Client: The target is a bacterial ASCH domain-containing protein: MPQFNFKKQFAPAVESGKKRQTIRAKRKDGRNPHVGDTLYLFVGLRTKGCRRLGEAICKEVHQITIDYTGINVDGEWLLTVAKNELARADGFNDYYEMKDFFRKEHGLPFEGLLYKW

The starting antibody Fv, with heavy (HC) and light (LC) chains each numbered sequentially, is: VH: DVQLQESGPSLVKPSQTLSLTCSVTGDFDDDDAWSWIRKFPGNRLEYMGYVYDDGITRYNPSLKSRISITRDTSKNQYYLDLNSVTTEDTATYYCANLGGRYWGQGTLVTVSA VL: DIVLTQSPATLSVTPGNSVSLSCRASQSIVSYLHWYQQKSHESPRLLIKAASRRLSGIPSRFSGSGSGTDFTLSINSVETEDFGMYFCQQVKQQIPTFGGGTKLEIK

Here is the predicted structure of the unmutated complex.
């Protein structure tokens, strides 16, 4: 059962339905969620403060790369407007904030999957 | 649906500039980008470059000194200019959207004295 | 430059049989690989994007697999309309490159 843990800063937007996407590294075992899977959404997963934010059906799965030059989604390097729209949909103010977050949390380039529900 | 059509000369002399037009009809996506790809005799495909609707371009480094891709969004037209052509530029030229879902029919351009 | 090597160059098959077409990249392209079909006198047709995502309207007998450097296009129960050229394309770099193609022909 796919479980996604969110940082506290994103939890209100996930719970309200304003944030309907997440970007994750691929699993080492290759058992990544697919379109049609139920996604279970949490904050504080594996802590005493664990709280369920909701569940949703995975509608889309895309390959994504975030690097110093931009964002590639499914082989398309995004235009500035599209980068900022993706960043805002992911819970950031703009692309710069999102890039800085991924650089700090994962390092760049970041390779992963974009899930939308 | 989106439809693409290439137009321009079928014969160009060496050292001249090859100029082609891609006309786009149907639902235009403001977030898309438009590409030129060519197919040489012998079935080798080469991606030449593309232009976003805001005018930002990306070019194949092998062509960067000779290629220009531009747009006129009011006419839904995209242009290829390839300078200083040689017989090695003889190919079928296609326009396509960046994602590769929509292609023109292709136009054969022969470079010959 | 990322080089894509397709094999075999020509693949002869009797309709009804299944085939697999190989594309190998000179360095990892993650899953940033597209598959195209091009029949005689036609433009390329995108079949599979991102290694495994079949486009709407593409028959289910086409499937793609692989990641990193080794990719496969599979056609289960080849039909007569499937004969033609098949190209892979890497889209990891800002300027894509194509493989040399595999010709699928009737045996």
């Amino acid at each position: 059962m796919p479980q996604f843990n969110f940082k506290k800063q994103f939890a209100p937007a996930v719970e309200s339905g304003k944030k309907r996407q997440t970007i994750r590294a691929k699993r080492k075992d290759g058992r990544n969620p697919h379109v049609g899977d139920t996604l279970y959404l949490f904050v504080g997963l594996r802590t005493k403060g664990c709280r369920r934010l909701g569940e949703a059906i995975c509608k889309e799965v895309h390959q994504i790369t975030i690097d110093y030059t931009g964002i590639n989604v499914d082989g398309e390097w995004l235009l500035t407007v599209a980068k900022n729209e993706l960043a805002r949909a992911d819970g950031f103010n703009d692309y710069y904030e999102m890039k800085d977050f991924f650089r700090k949390e994962h390092g760049l380039p970041f390779e992963g999957l974009l899930y939308k529900w | 649906d989106v439809q693409l059509q290439e137009s321009g000369p079928s014969l160009v002399k060496p050292s001249q500039t090859l100029s082609l037009t891609c006309s786009v009809t149907g639902d235009f996506d403001d977030d898309d980008a438009w590409s030129w790809i060519r197919k040489f005799p012998g079935n080798r495909l080469e991606y030449m470059g593309y232009v976003y609707d805001d005018g930002i371009t990306r070019y194949n480094p092998s062509l960067k000194s000779r290629i220009s891709i531009t747009r006129d969004t009011s006419k839904n037209q995209y242009y290829l200019d390839l300078n200083s052509v040689t017989t090695e530029d003889t190919a079928t030229y296609y326009c396509a959207n960046l994602g590769g879902r929509y292609w023109g029919q292709g136009t054969l351009v022969t470079v010959s004295a | 430059d990322i080089v894509l090597t397709q094999s075999p160059a020509t693949l002869s098959v009797t309709p009804g049989n299944s085939v697999s077409l190989s594309c190998r990249a000179s360095q990892s392209i993650v899953s940033y690989l597209h598959w195209y079909q091009q029949k005689s006198h036609e433009s390329p047709r995108l079949l599979i994007k991102a290694a495994s995502r079949r486009l709407s309207g593409i028959p289910s007998r086409f499937s793609g697999s692989g990641s990193g450097t080794d990719f496969t296009l599979s056609i289960n129960s080849v039909e007569t309309e499937d004969f033609g050229m098949y190209f892979c394309q890497q889209v990891k770099q800002q300027i894509p490159t194509f493989g040399g193609g595999t010709k699928l022909e009737i045996k």

Consultant: All the structures and binding effects here are computed predictions that still need testing by experiment.

Client: What does HC I56F do to binding?

Consultant: It is predicted to weaken binding sharply. HC I56, in CDR-H2, only grazes target L79, and with phenylalanine there is no reliable model of the complex. The ring may be too bulky, though so light a contact explains little.

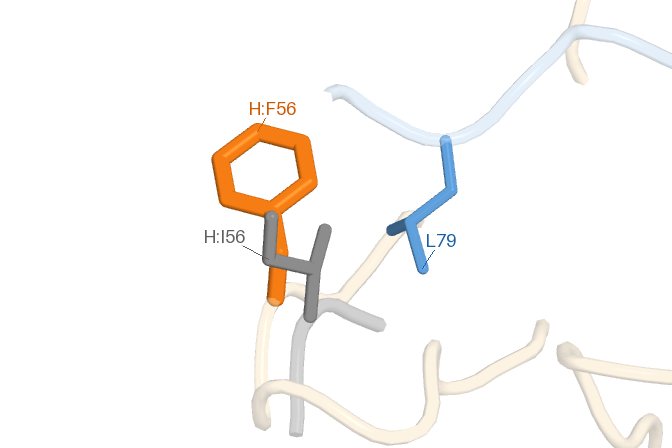
HC I56F beside target L79, with the old side chain gray, the new one orange and the target blue. Only one of the repeated predictions is pictured each time, with dashes for its possible hydrogen bonds; the description keeps to bonds found in a majority of the models.

Client: Is the HC L98D variant predicted to strengthen or weaken binding?

Consultant: To weaken it greatly. HC L98, in CDR-H3, brushes target W77, while the aspartate candidate cannot be placed with confidence. A charge is probably costly beside that aromatic ring.

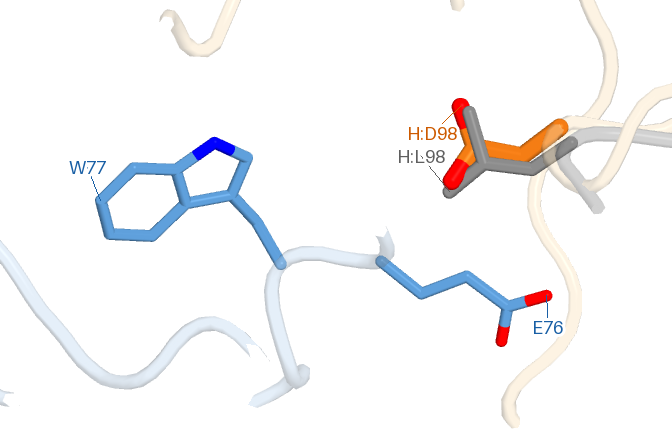
HC L98D with target E76 and W77.

Client: Rate LC Y32F as positive, negative or null for affinity.

Consultant: Strongly negative, by prediction. LC Y32, in CDR-L1, lies against target Q63, T65, N72, D74 and G75, and hydrogen-bonds to T65 and N72. Phenylalanine lacks the hydroxyl and yields no dependable pose, so the starting design may lean on those bonds.

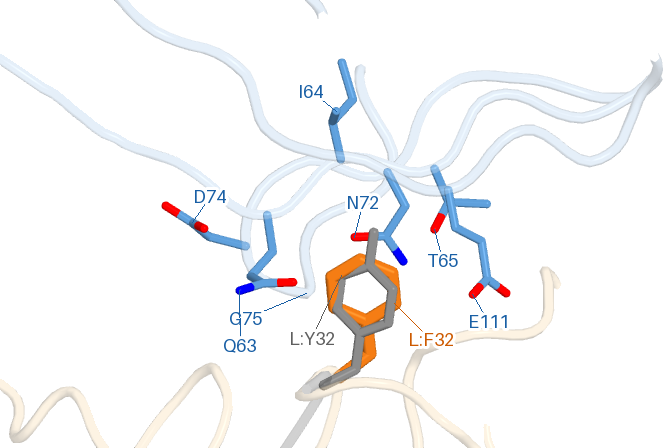
LC Y32F among target Q63, T65, N72, D74 and G75.

Client: Up, down or flat: binding after HC D54I?

Consultant: Far down, as modelled. HC D54, in CDR-H2, rests against target L79. Isoleucine might seem a natural partner for leucine, yet no convincing complex emerges, and that contact does not explain why.

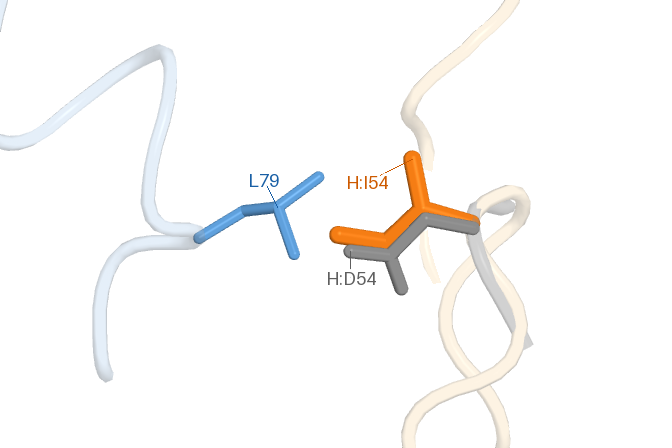
HC D54I laid onto the incumbent's pose, near target L79.

Client: What does LC V30G do to binding?

Consultant: It greatly weakens predicted binding. LC V30, in CDR-L1, lightly touches target K26, Q63 and E111, whereas the glycine candidate has no settled placement. Removing the side chain may loosen the loop that carries LC Y32.

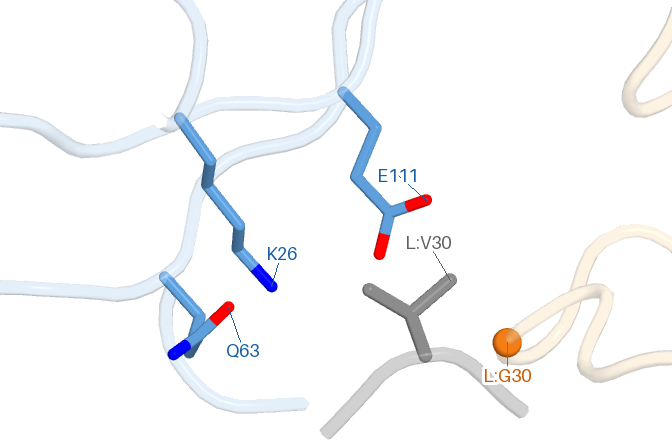
LC V30G with target K26, Q63 and E111.

Client: Is LC Y32W predicted to strengthen or weaken binding?

Consultant: To weaken it severely, leaving no trustworthy pose. Tryptophan is aromatic too, but its larger ring may not fit where tyrosine meets target T65 and N72.

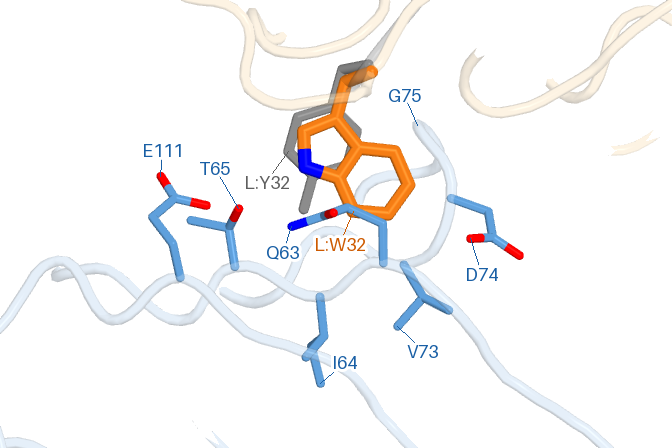
LC Y32W laid onto the incumbent's pose, near target Q63, T65, D74 and G75.

Client: Rate HC L98V with LC K92Y: positive, negative or null?

Consultant: Negative, the prediction says. In the incumbent, the best design so far, HC L98 skims target W77 and the backbone of LC K92, in CDR-L3, hydrogen-bonds to it. The candidate's contacts are uncertain, and neither swap can be blamed alone.

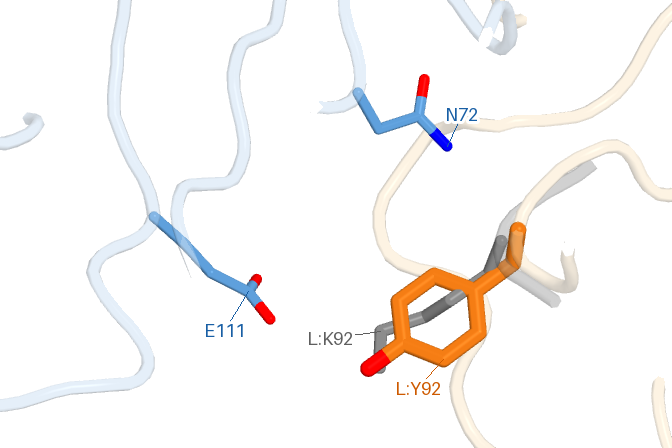
LC K92Y with target N72 and E111.

Client: Up, down or flat after LC Y32N?

Consultant: Predicted binding goes far down, with no clear docking arrangement. Asparagine can form hydrogen bonds, but it is probably too small to cover the surface that tyrosine spans between target Q63 and G75.

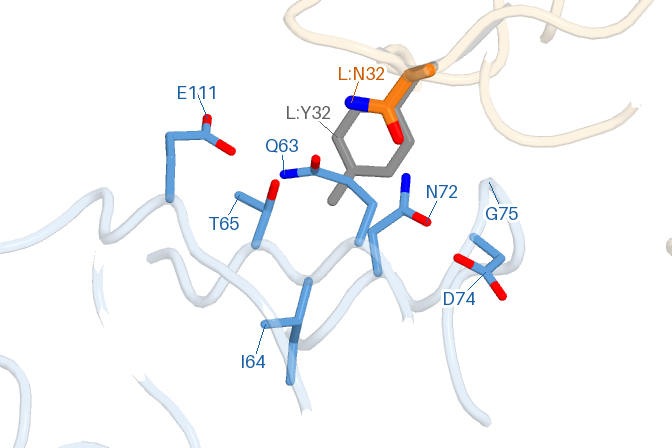
LC Y32N laid onto the incumbent's pose, near target Q63, T65, N72 and G75.

Client: What do HC D54T and HC G99K do together?

Consultant: They weaken computed binding. HC D54 touches target L79, and HC G99, in CDR-H3, just reaches target E76. Lysine could in principle pair with that glutamate, but no reliable structure supports this, and the swaps' effects cannot be separated.

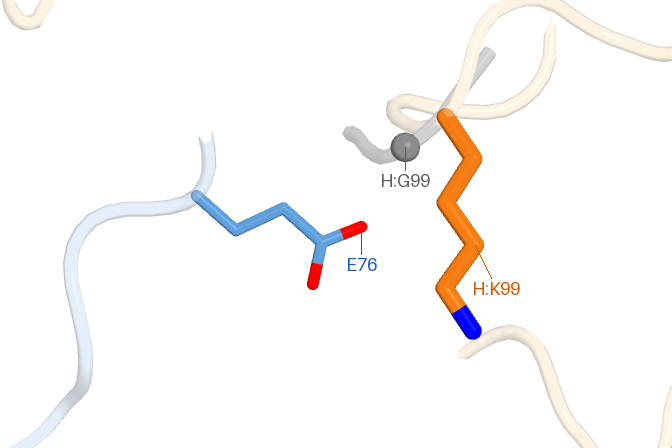
HC G99K beside target E76.

Client: Is HC D31A with HC D54N predicted to strengthen or weaken binding?

Consultant: To weaken it greatly. HC D31, in CDR-H1, sits near the like-charged target E85, so alanine might relieve repulsion, while asparagine keeps roughly the shape of HC D54 beside target L79. Still, the pair gives no credible complex, and either swap could be responsible.

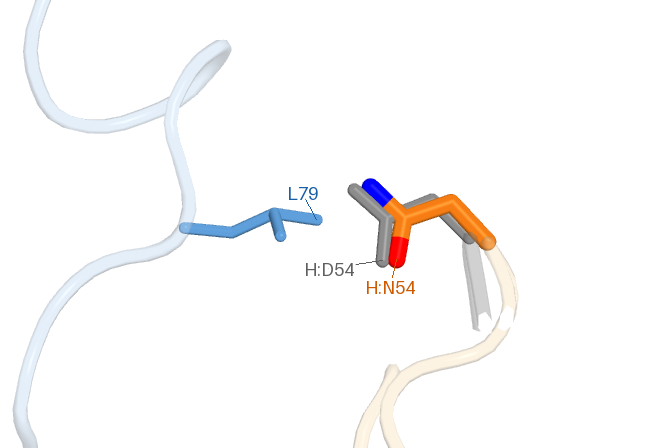
HC D54N laid onto the incumbent's pose, near target L79.

Client: How would you rate LC Y32R for affinity?

Consultant: Heavily negative, as computed. Target D74 offers a nearby opposite charge, but the arginine candidate finds no definite pose. A long, flexible side chain presumably replaces the tyrosine's packing and hydrogen bonds poorly.

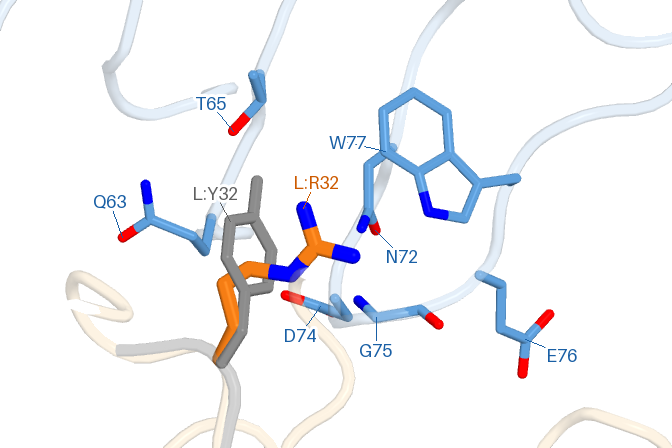
LC Y32R laid onto the incumbent's pose, near target T65, N72 and D74.

Client: Up, down or flat: binding after HC D54E?

Consultant: Far up in the prediction, and this candidate becomes the incumbent. Aspartate touches target L79, whereas glutamate has no stable target contact. Elsewhere, HC D31 now meets target V81, HC A33 meets target L79, and HC D53 hydrogen-bonds to target T80, while HC Y52 loses its bond to the target's W77 backbone.

Every candidate that removes the charge at HC 54 fares worse, so keeping it on a longer side chain may let the loops settle differently. That remains an inference.

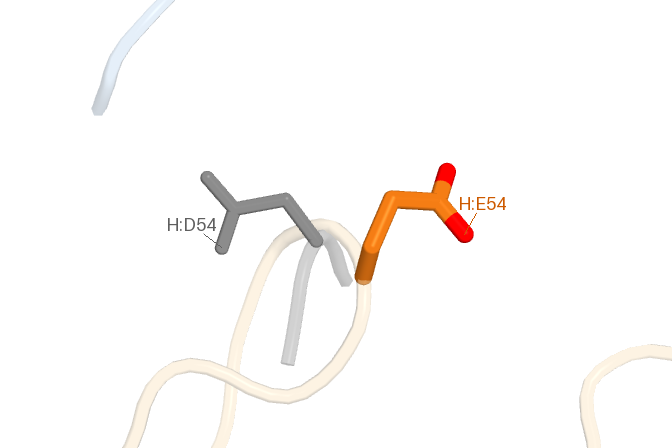
HC D54E, with the old binder laid onto the new pose.

Client: What do LC V30L and LC Y32F do on that background?

Consultant: They strengthen predicted binding, and both carry forward. LC 30 shifts its packing from target Q63 to E111. LC F32 covers the same surface as tyrosine without the hydrogen bonds to target T65, and LC R53 loses its bond to the target's V61 backbone and its packing against D74.

LC Y32F alone does badly in the starting design, so context matters. The leucine, HC E54 or both may make the hydroxyl dispensable.

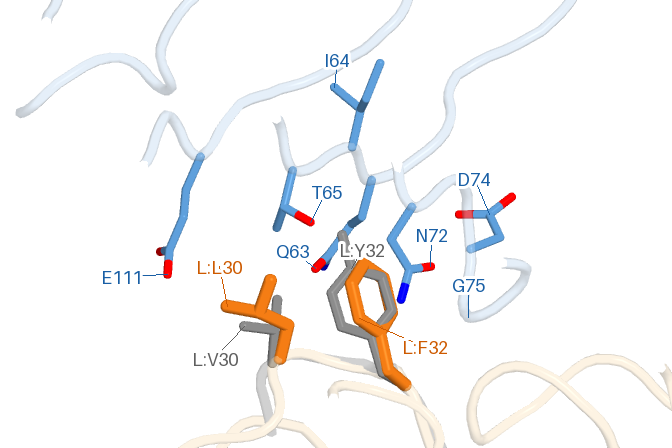
LC V30L and LC Y32F with target Q63, T65, N72, D74, G75 and E111.

Client: Is LC V91T predicted to strengthen or weaken binding?

Consultant: To strengthen it, so the swap joins the incumbent. LC V91, in CDR-L3, sits against target G75 and bonds through its backbone to target N72. Threonine keeps both contacts and adds hydrogen bonds to the G75 backbone and, from its own backbone, to target W77. Its hydroxyl probably satisfies a polar group while its valine-like shape preserves the fit.

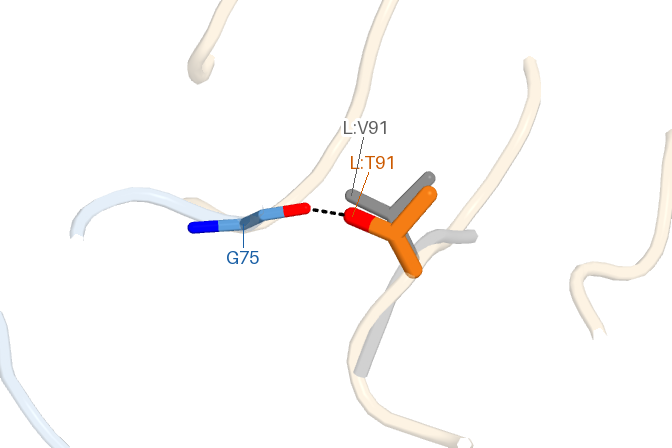
LC V91T beside target G75.

Client: Rate HC Y52F as positive, negative or null.

Consultant: Negative for predicted affinity, so the tyrosine stays. Either ring lies against target L79. HC D31 gains contact with that leucine, but HC R58 loses its hydrogen bond to the target's T69 backbone, suggesting an indirect cost.

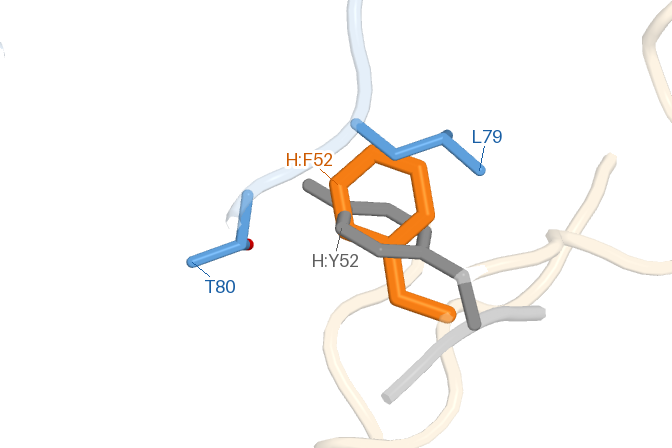
HC Y52F with target L79 and T80.

Client: Up, down or flat after LC Q94R?

Consultant: Flat, as modelled, and the incumbent stands. Both residues at this CDR-L3 position hydrogen-bond to target T69 and press against W77. Arginine adds a salt bridge to target D67, but the bonds from HC R58 to target T69 and from LC S31 to target Q63 disappear, perhaps cancelling the gain.

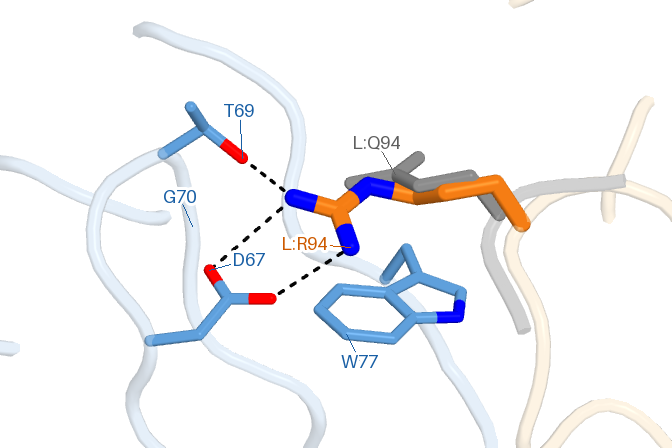
LC Q94R with target D67, T69, G70 and W77.

Client: Which design is best overall?

Consultant: The one carrying HC D54E with LC V30L, Y32F and V91T, predicted to bind far better than the start: VH: DVQLQESGPSLVKPSQTLSLTCSVTGDFDDDDAWSWIRKFPGNRLEYMGYVYDEGITRYNPSLKSRISITRDTSKNQYYLDLNSVTTEDTATYYCANLGGRYWGQGTLVTVSA VL: DIVLTQSPATLSVTPGNSVSLSCRASQSILSFLHWYQQKSHESPRLLIKAASRRLSGIPSRFSGSGSGTDFTLSINSVETEDFGMYFCQQTKQQIPTFGGGTKLEIK

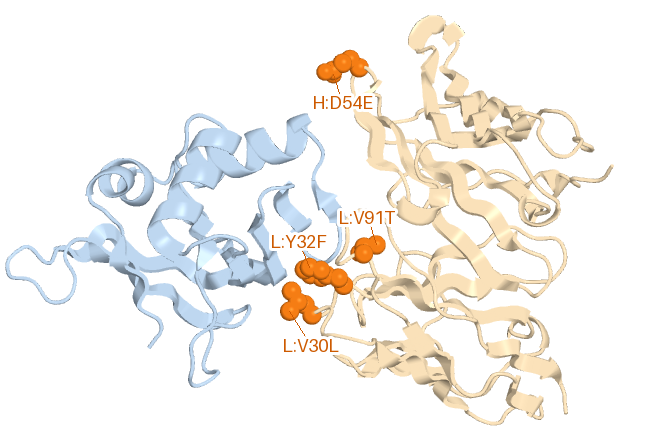
The final complex, with the target pale blue, the binder pale orange and the changed side chains as orange spheres.

Client: What does this target want from a binder?

Consultant: On the light chain, the predictions favor a six-membered aromatic ring at LC 32, over target strand residues Q63, T65 and N72 and loop residues D74 and G75. That means tyrosine in the starting context, or phenylalanine alongside LC L30 and HC E54. They also favor a small hydroxyl-bearing side chain at LC 91 beside target G75, with CDR-L3 holding target W77. LC R53 and LC K92 supply positive partners for target D74 and E111, respectively.

On the heavy chain, they favor glutamate at HC 54, with HC A33 and Y52 against target L79, HC D53 bonding to target T80, and HC D31 against target V81.

They disfavor tryptophan, asparagine or arginine at LC 32, glycine at LC 30, isoleucine at HC 54, aspartate at HC 98, and phenylalanine at HC 52 or 56. Most of those swaps appear only in the starting background, so their costs could differ in another.